The target was an ABC transporter domain-containing protein, possibly a single domain of it. Its binding site was built largely from loops and helices, with aromatic and aliphatic side chains beside a basic stretch.

Target sequence: MLNCQFEYRQADFGLQVDLLTQEPVLGIVGASGSGKSSFFKCLAGLLQPQQGRIQLNQQTVFDSQQGIDVPVHQRNIAFIFQQACLFPHLNVLQNIGYAQRWKKSSTPKFASAYIVELLGLVSLLKRKVHQLSGGEAQRVAIARALLSSPDLLLLDEPTTGLDLQLRQQLLSFLNTIQQELAIPMLYITHHWEELEQLNAPQLHLAAGRLHYQD

Starting minibinder, 73 residues: DEEEEDLKKIFEMFKKLNKRQINLLAHLLFAPEEVSEEDADEILSDLEKAIEDGNKKETKEMLERLLKIVRRR

Structure prediction before any mutation:
């Protein structure tokens, strides 16, 4: 799970994290500019804290006193962004399996056919990216991320730009993923209602500090 | 076309990324392992194909977001 005590500063922004959790899904709620994205980037190794320690599933990935800073690709974290970052010249199947072109050392935890079925993508495999709804594109991005065999899934407002029906559908797929695959998830949102649908406890991020919300 | 010219400028910035930034880009795009120079060239080739064959507005927004993440300190 997550055990994090670190400080990150950039210009006028400061982030001070003290978090220990074993929750399978944890929500991060906060206003724009509160530091949610910076928090995720520090966990992933995309931003380097000035000091502290980050431990993911009992693996220390950052420790300023010991000089530990595990590279991003060795942290086994996958990101889901506000908009799916799909290659528009590849079809759905090709996007989902793209990482397998680069695989050298690891066996996937999940069969591609299983993930495709869980995310309701079987009928979409031959489609091009421009033929997808925003919700379908996000499901493709999630499938691709899961086939990288992550130990942690970081979702950064993944329902942004979706209408209510598509948003609820995506959240339903995320519930299925959490229950079937048991991958820990950190979920950033402005909308606490999404966290209720995920049965996720929430932390409020304000002024660079995390607070539990009952 | 104004969007096509913007895309060419953005792609030139991707070609100037250092090794650490290229590894970061690869991880963001779905390559969880350390990337060789040959792998990096292929990723850049795929980004170039996305510019040529994809929806120009959506491709621009994607590339701008990726570039911002990769170059941010």
């Amino acid at each position: 799970m997550l055990n994090c005590q670190f400080e990150y500063r950039q210009a006028d922004f400061g982030l001070q994290v003290d978090l220990l959790t074993q929750e399978p899904v944890l929500g991060i709620v906060g206003a724009s500019g509160s530091g949610k994205s910076s928090f995720f980037k520090c966990l992933a190794g995309l931003l380097q804290p000035q000091q502290g320690r980050i431990q993911l599933n009992q693996q220390t990935v950052f420790d300023s006193q010991q000089g530990i800073d595990v590279p991003v690709h060795q942290r086994n974290i996958a990101f889901i962004f506000q908009q799916a970052c799909l290659f528009p010249h590849l079809n759905v199947l090709q996007n989902i399996g793209y990482a397998q072109r680069w695989k050298k050392s690891s066996t996937p935890k999940f069969a591609s056919a299983y993930i495709v079925e869980l995310l309701g993508l079987v009928s979409l495999l031959k489609r091009k990216v421009h033929q997808l709804s925003g919700g379908e594109a996000q499901r493709v991005a999630i499938a691709r991320a899961l086939l990288s065999s992550p130990d942690l899934l970081l979702l950064d407002e993944p329902t942004t730009g979706l209408d209510l029906q598509l948003r609820q559908q995506l959240l339903s797929f995320l519930n299925t993923i959490q229950q079937e695959l048991a991958i820990p998830m950190l979920y950033i949102t402005h909308h606490w209602e999404e966290l209720e649908q995920l049965n996720a406890p929430q932390l409020h991020l304000a002024a660079g500090r995390l607070h539990y919300q009952d | 076309d104004e969007e096509e010219e913007d895309l060419k400028k953005i792609f030139e910035m991707f070609k100037k990324l250092n090794k650490r930034q290229i590894n970061l880009l690869a991880h963001l795009l779905f390559a969880p392992e350390e990337v060789s120079e040959e792998d990096a060239d292929e990723i850049l080739s795929d980004l170039e194909k996305a510019i040529e064959d994809g929806n120009k507005k959506e491709t621009k927004e994607m590339l701008e977001r990726l570039l911002k993440i990769v170059r941010r300190r």

All structures and effects described here came from computational prediction, not measurement. Each variant was compared with its parent, the best design up to that point, and its substitutions were kept only where stated.

## Variant 1: D39L

In silico, the D39L variant's affinity improved over the parent, and the substitution was kept. Asp39, in the binder's third helix, had touched target Trp102, whereas leucine reached Tyr98 as well. A nonpolar side chain may have suited these two rings in this particular background.

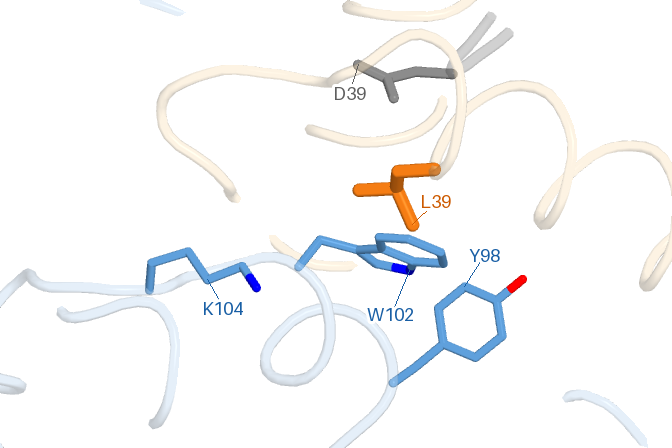
D39L beside target Tyr98, Trp102 and Lys104, with the old side chain gray, the new one orange and target residues blue. Only one of the repeated predictions is pictured each time, with dashes for its possible hydrogen bonds; the description keeps to bonds found in a majority of the models.

## Variant 2: F30G

Engineered into the parent, F30G tightened predicted binding and was carried forward. The binder's loop residue Phe30 had rested against target Phe87, Tyr98, Ala99 and Arg144, while glycine only grazed the surface. Binder Leu29 took over the contacts with Phe87 and Tyr98, suggesting that removing the ring let its neighbour settle in.

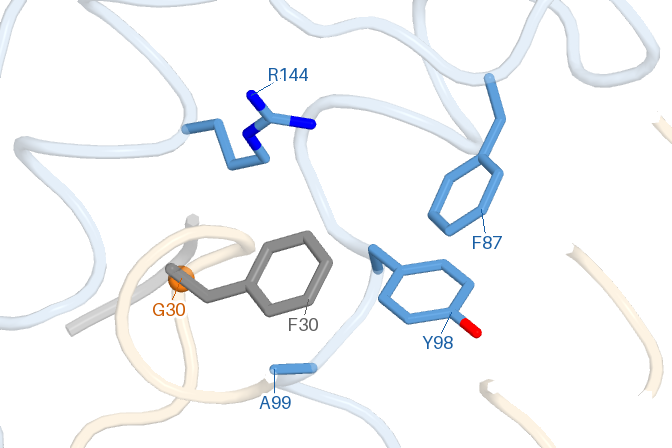
F30G with target Phe87, Tyr98, Ala99 and Arg144.

## Variant 3: H27W, K49E, K60Y

With H27W, K49E and K60Y in place, the binder was predicted to underperform the parent. Trp27, in helix 2, kept histidine's contacts and added target Leu46 and Val72. Binder position 49 reversed its charge beside target His89, and position 60 made no lasting contact either way. The loss could not be assigned to any one substitution.

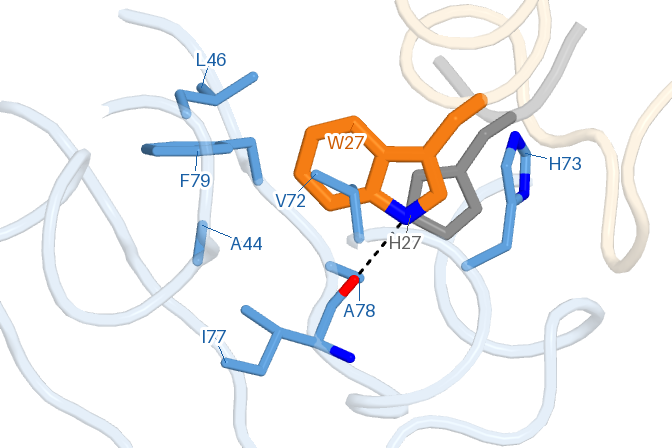
H27W with target Leu46, Val72, His73, Ile77 and Phe79.

## Variant 4: D53N

The binder bearing D53N engaged the target about as tightly as the parent in the model. Both side chains merely brushed target His89 from helix 3, so the charge probably mattered little.

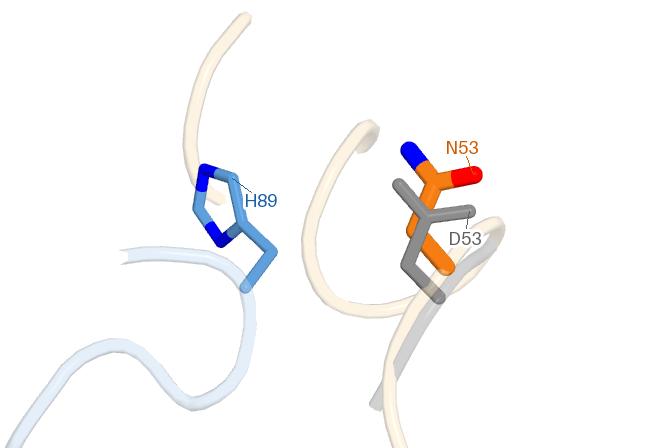
D53N beside target His89.

## Variant 5: P32I

The P32I variant's computed affinity declined sharply. Pro32, in the binder's loop, had lain against target Lys103, and the variant could not be placed reliably on the target. Proline's rigid backbone may have held the loop in shape.

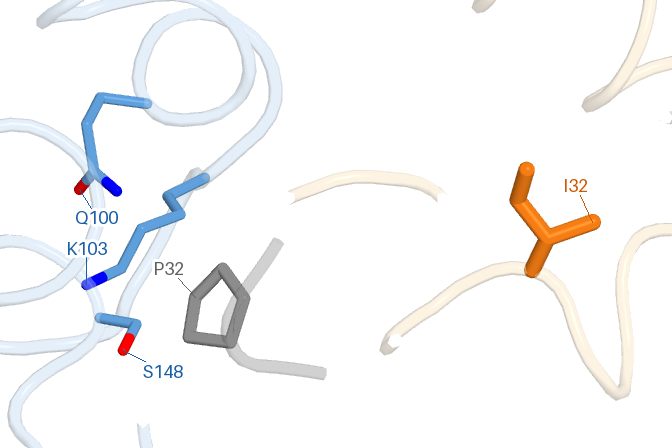
P32I laid onto the parent's pose, with target Gln100, Lys103 and Ser148.

## Variant 6: L39D

Introduced into the parent, L39D greatly tightened modelled binding and was kept, reversing the first substitution. Either residue touched target Trp102, but binder Pro32 now met target Lys104, and binder Glu33 hydrogen-bonded to the backbone of target Ser105. Only F30G separated the two comparisons, so the preference at position 39 apparently depended on the loop.

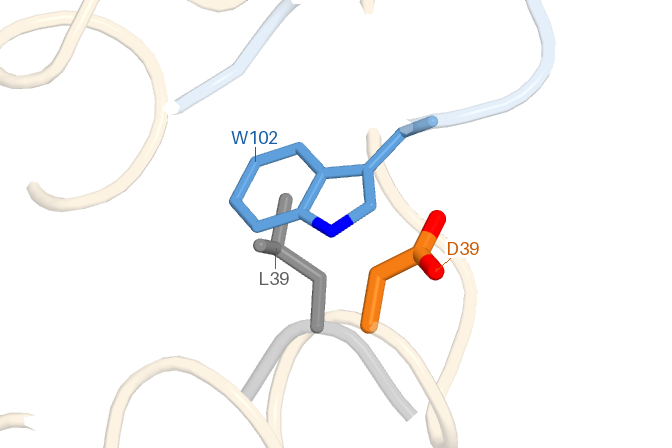
L39D beside target Trp102.

## Variant 7: D39P, D46Y, D53S

With D39P, D46Y and D53S, the binder was predicted to fall far behind the parent, and no dependable pose emerged. Binder Asp46 had hydrogen-bonded to target His89 and Tyr98 and formed a salt bridge with Arg101. Tyrosine could have disrupted this network, and proline could have distorted helix 3, but neither effect was isolated.

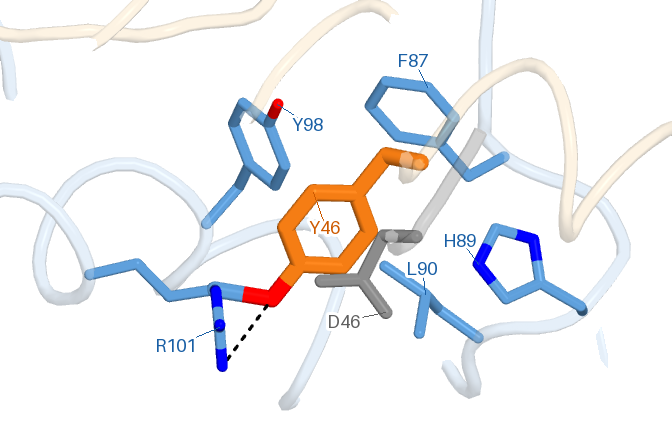
D46Y with target Phe87, His89, Tyr98 and Arg101.

## Variant 8: H27L

The binder bearing H27L was computed to engage the target far less tightly than the parent. His27 had contacted target His73 and Phe79 and hydrogen-bonded to the backbone of Ile77. Leucine touched Val72 and His73, but its side chain could not form that bond, a likely reason for the loss.

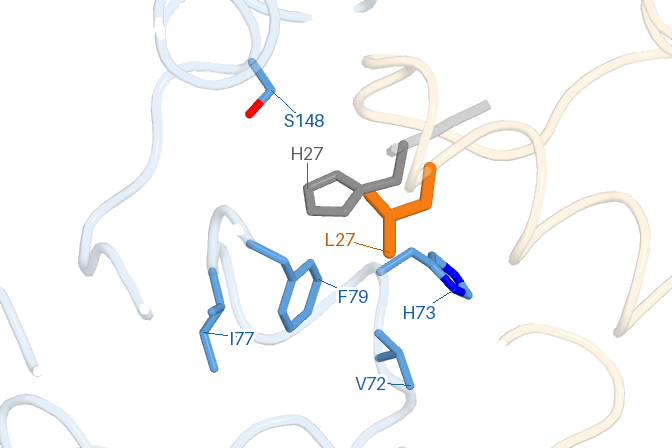
H27L with target Val72, His73, Ile77 and Phe79.

## Variant 9: N23H

In silico, the N23H variant's affinity declined relative to the parent. This helix 2 position lay against target His73 before and after, so the local contact offered no explanation. Farther away, the binder's loop left target Lys104, and binder Asp46 lost its hydrogen bond to target His89.

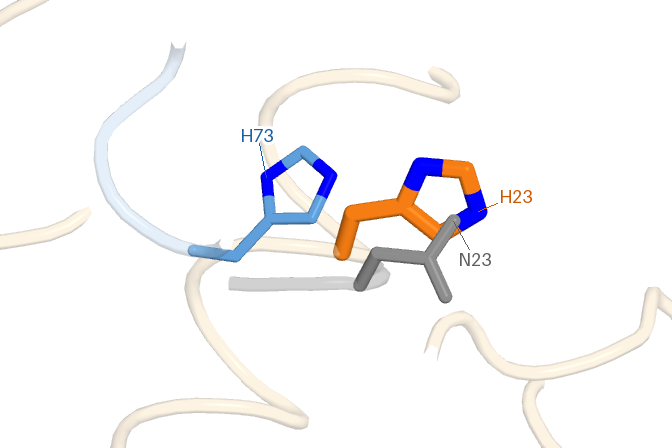
N23H beside target His73.

## Variant 10: H27E, L29F, A50V

Together, H27E, L29F and A50V greatly loosened predicted binding. Binder Phe29 added contacts with target Cys85 and Arg144, and binder Val50 with target Phe87. Glu27, however, lost target Phe79 and the bond to the Ile77 backbone. That resembled H27L, although the two bulkier residues may also have contributed.

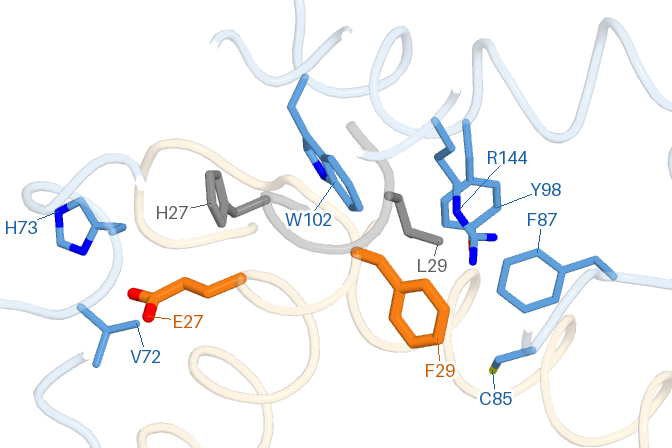
L29F and H27E with target His73, Cys85, Phe87, Tyr98 and Arg144.

## Variant 11: H27F

With H27F in place, the modelled binder underperformed the parent by a wide margin. Phenylalanine touched target Val72, His73 and Ile77, but gave up Phe79 and the backbone hydrogen bond. An aromatic ring without a donor therefore seemed insufficient.

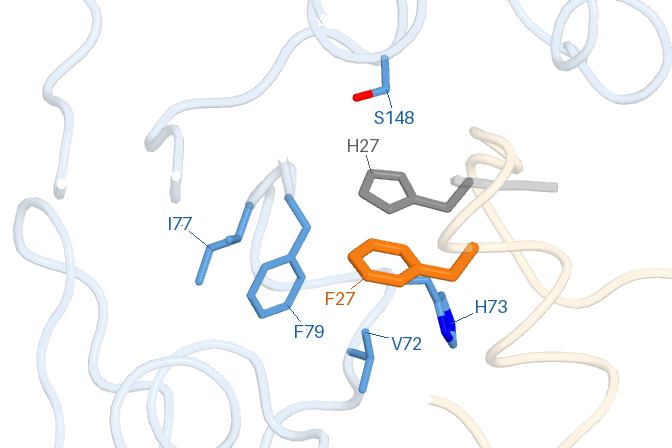
H27F with target Val72, His73, Ile77 and Phe79.

## Variant 12: A31H, P32E, D46H

The binder bearing A31H, P32E and D46H was predicted to bind far less tightly, with no trustworthy placement. In the parent, Ala31 had met target Trp102, Pro32 had met target Lys104 and Ser148, and Asp46 had paired with target Arg101. Losing the proline or the carboxylate was a plausible cause, but the effects were not separable.

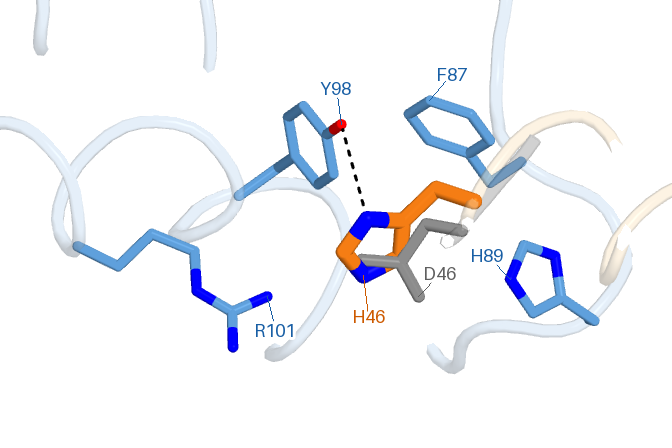
D46H with target Phe87, His89, Tyr98 and Arg101.

## Variant 13: L24K

The L24K variant's computed affinity was on par with the parent. From helix 2, lysine kept leucine's contact with target Val72 and added Leu46, probably through its aliphatic stem. Gains and losses elsewhere may have cancelled out.

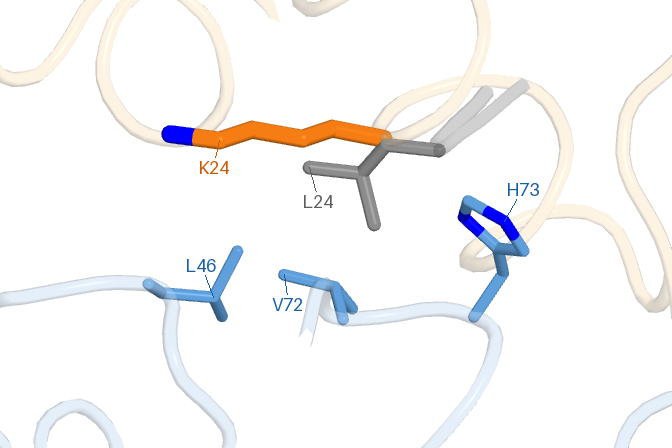
L24K with target Leu46, Val72 and His73.

## Variant 14: G30R

Engineered into the parent, G30R severely weakened modelled binding. Gly30 had shared a backbone-to-backbone hydrogen bond with target Ser148. Arginine instead pressed against target Ala78, Arg144 and Ala145, and binder His27 and Leu28 lost target Phe79. As with phenylalanine, bulk probably hindered seating, perhaps compounded by repulsion from Arg144.

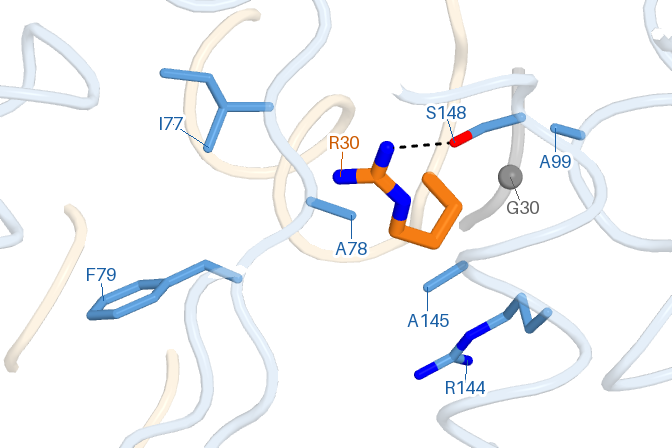
G30R with target Ala78, Arg144, Ala145 and Ser148.

## Variant 15: R20K, L28Q, L47I

With R20K, L28Q and L47I, the binder was expected to roughly match the parent. Position 20 lost its contact with target Pro71. Gln28 stayed against target Phe81 and traded packing on Phe79 for a hydrogen bond to its backbone, possibly an even exchange. Ile47 preserved the nonpolar contact with target Phe87.

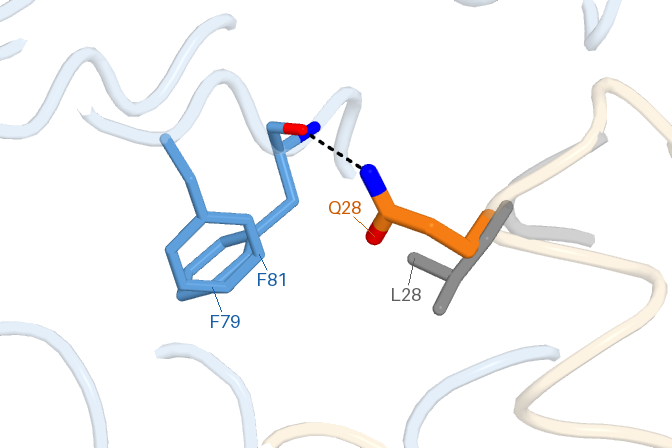
L28Q with target Phe79 and Phe81.

## Variant 16: L24K, H27W, D53S

The binder bearing L24K, H27W and D53S engaged the target more tightly in the model and became the parent. Trp27 retained histidine's contacts, including the bond to the target Ile77 backbone, while spreading onto Ala44, Leu46 and Val72. Binder position 24 shifted from Val72 to Leu46, and Ser53 only skimmed target Pro88 and His89. The larger ring plausibly helped, but H27W was never tested alone and had fared worse with other partners.

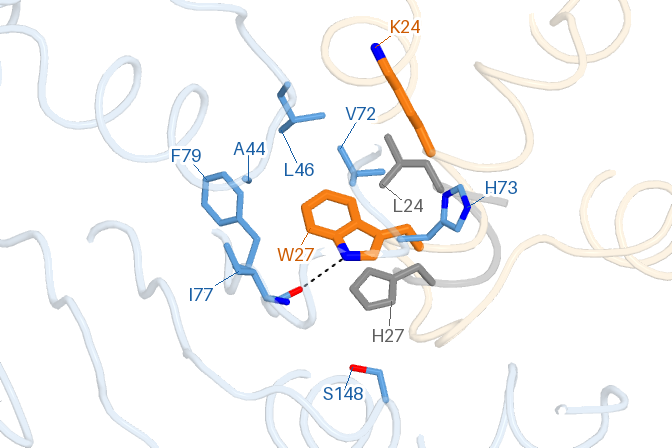
H27W and L24K with target Ala44, Leu46, Val72, Ile77 and Phe79.

## Variant 17: I43W

In silico, the I43W variant's affinity dropped far below the parent's. This helix 3 position still touched target Trp102, but binder Ala31 and Val35 lost that ring, and binder Leu29 lost target Tyr98. The bulky indole probably crowded out its neighbours.

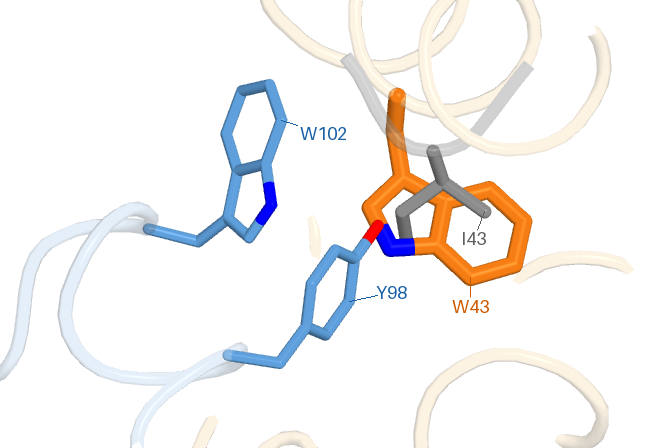
I43W with target Tyr98 and Trp102.

## Variant 18: R65K

Introduced into the parent, R65K left predicted binding about the same. Arg65, in helix 4, had hydrogen-bonded to target Gln83, whereas lysine leaned on Phe81, so that bond seemed replaceable.

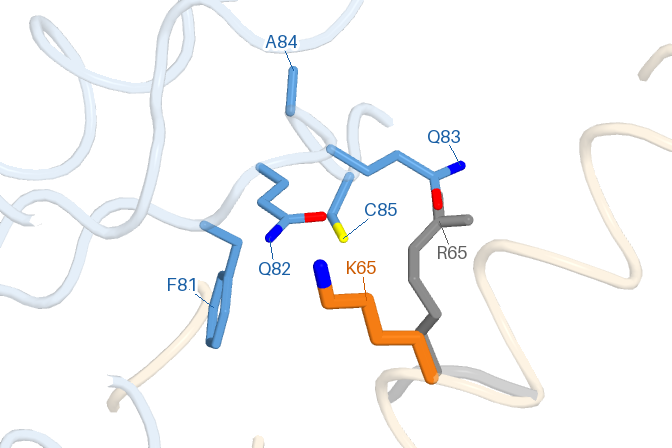
R65K with target Phe81 and Gln83.

## The resulting design

Variant 16 ranked highest, with predicted binding far better than the start, from which it differed by L24K, H27W, F30G and D53S.

Final sequence: DEEEEDLKKIFEMFKKLNKRQINKLAWLLGAPEEVSEEDADEILSDLEKAIESGNKKETKEMLERLLKIVRRR

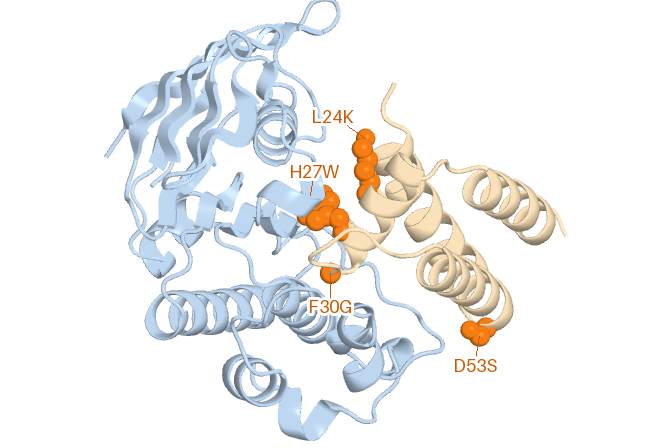
The final complex, with the target pale blue, the binder pale orange and side chains differing from the start as orange spheres.

## What the target favored

At binder position 27, the predictions favored a ring able to donate a hydrogen bond to the target Ile77 backbone: histidine or tryptophan, rather than leucine or phenylalanine. In the binder's loop they favored Gly30 and Pro32, with Leu29 against target Phe87 and Tyr98, and Glu33 reaching target Ser105.

Around target Trp102, the preferred binder residues were a moderately sized Ile43 and, once Gly30 was present, Asp39. Binder Asp46 supplied a carboxylate to target His89, Tyr98 and Arg101, though it was only ever replaced alongside other substitutions. Binder positions 24, 53 and 65 tolerated the single changes tried. The predictions argued against bulk at 30 or 43, histidine at 23, and removing either the proline at 32 or the donor at 27.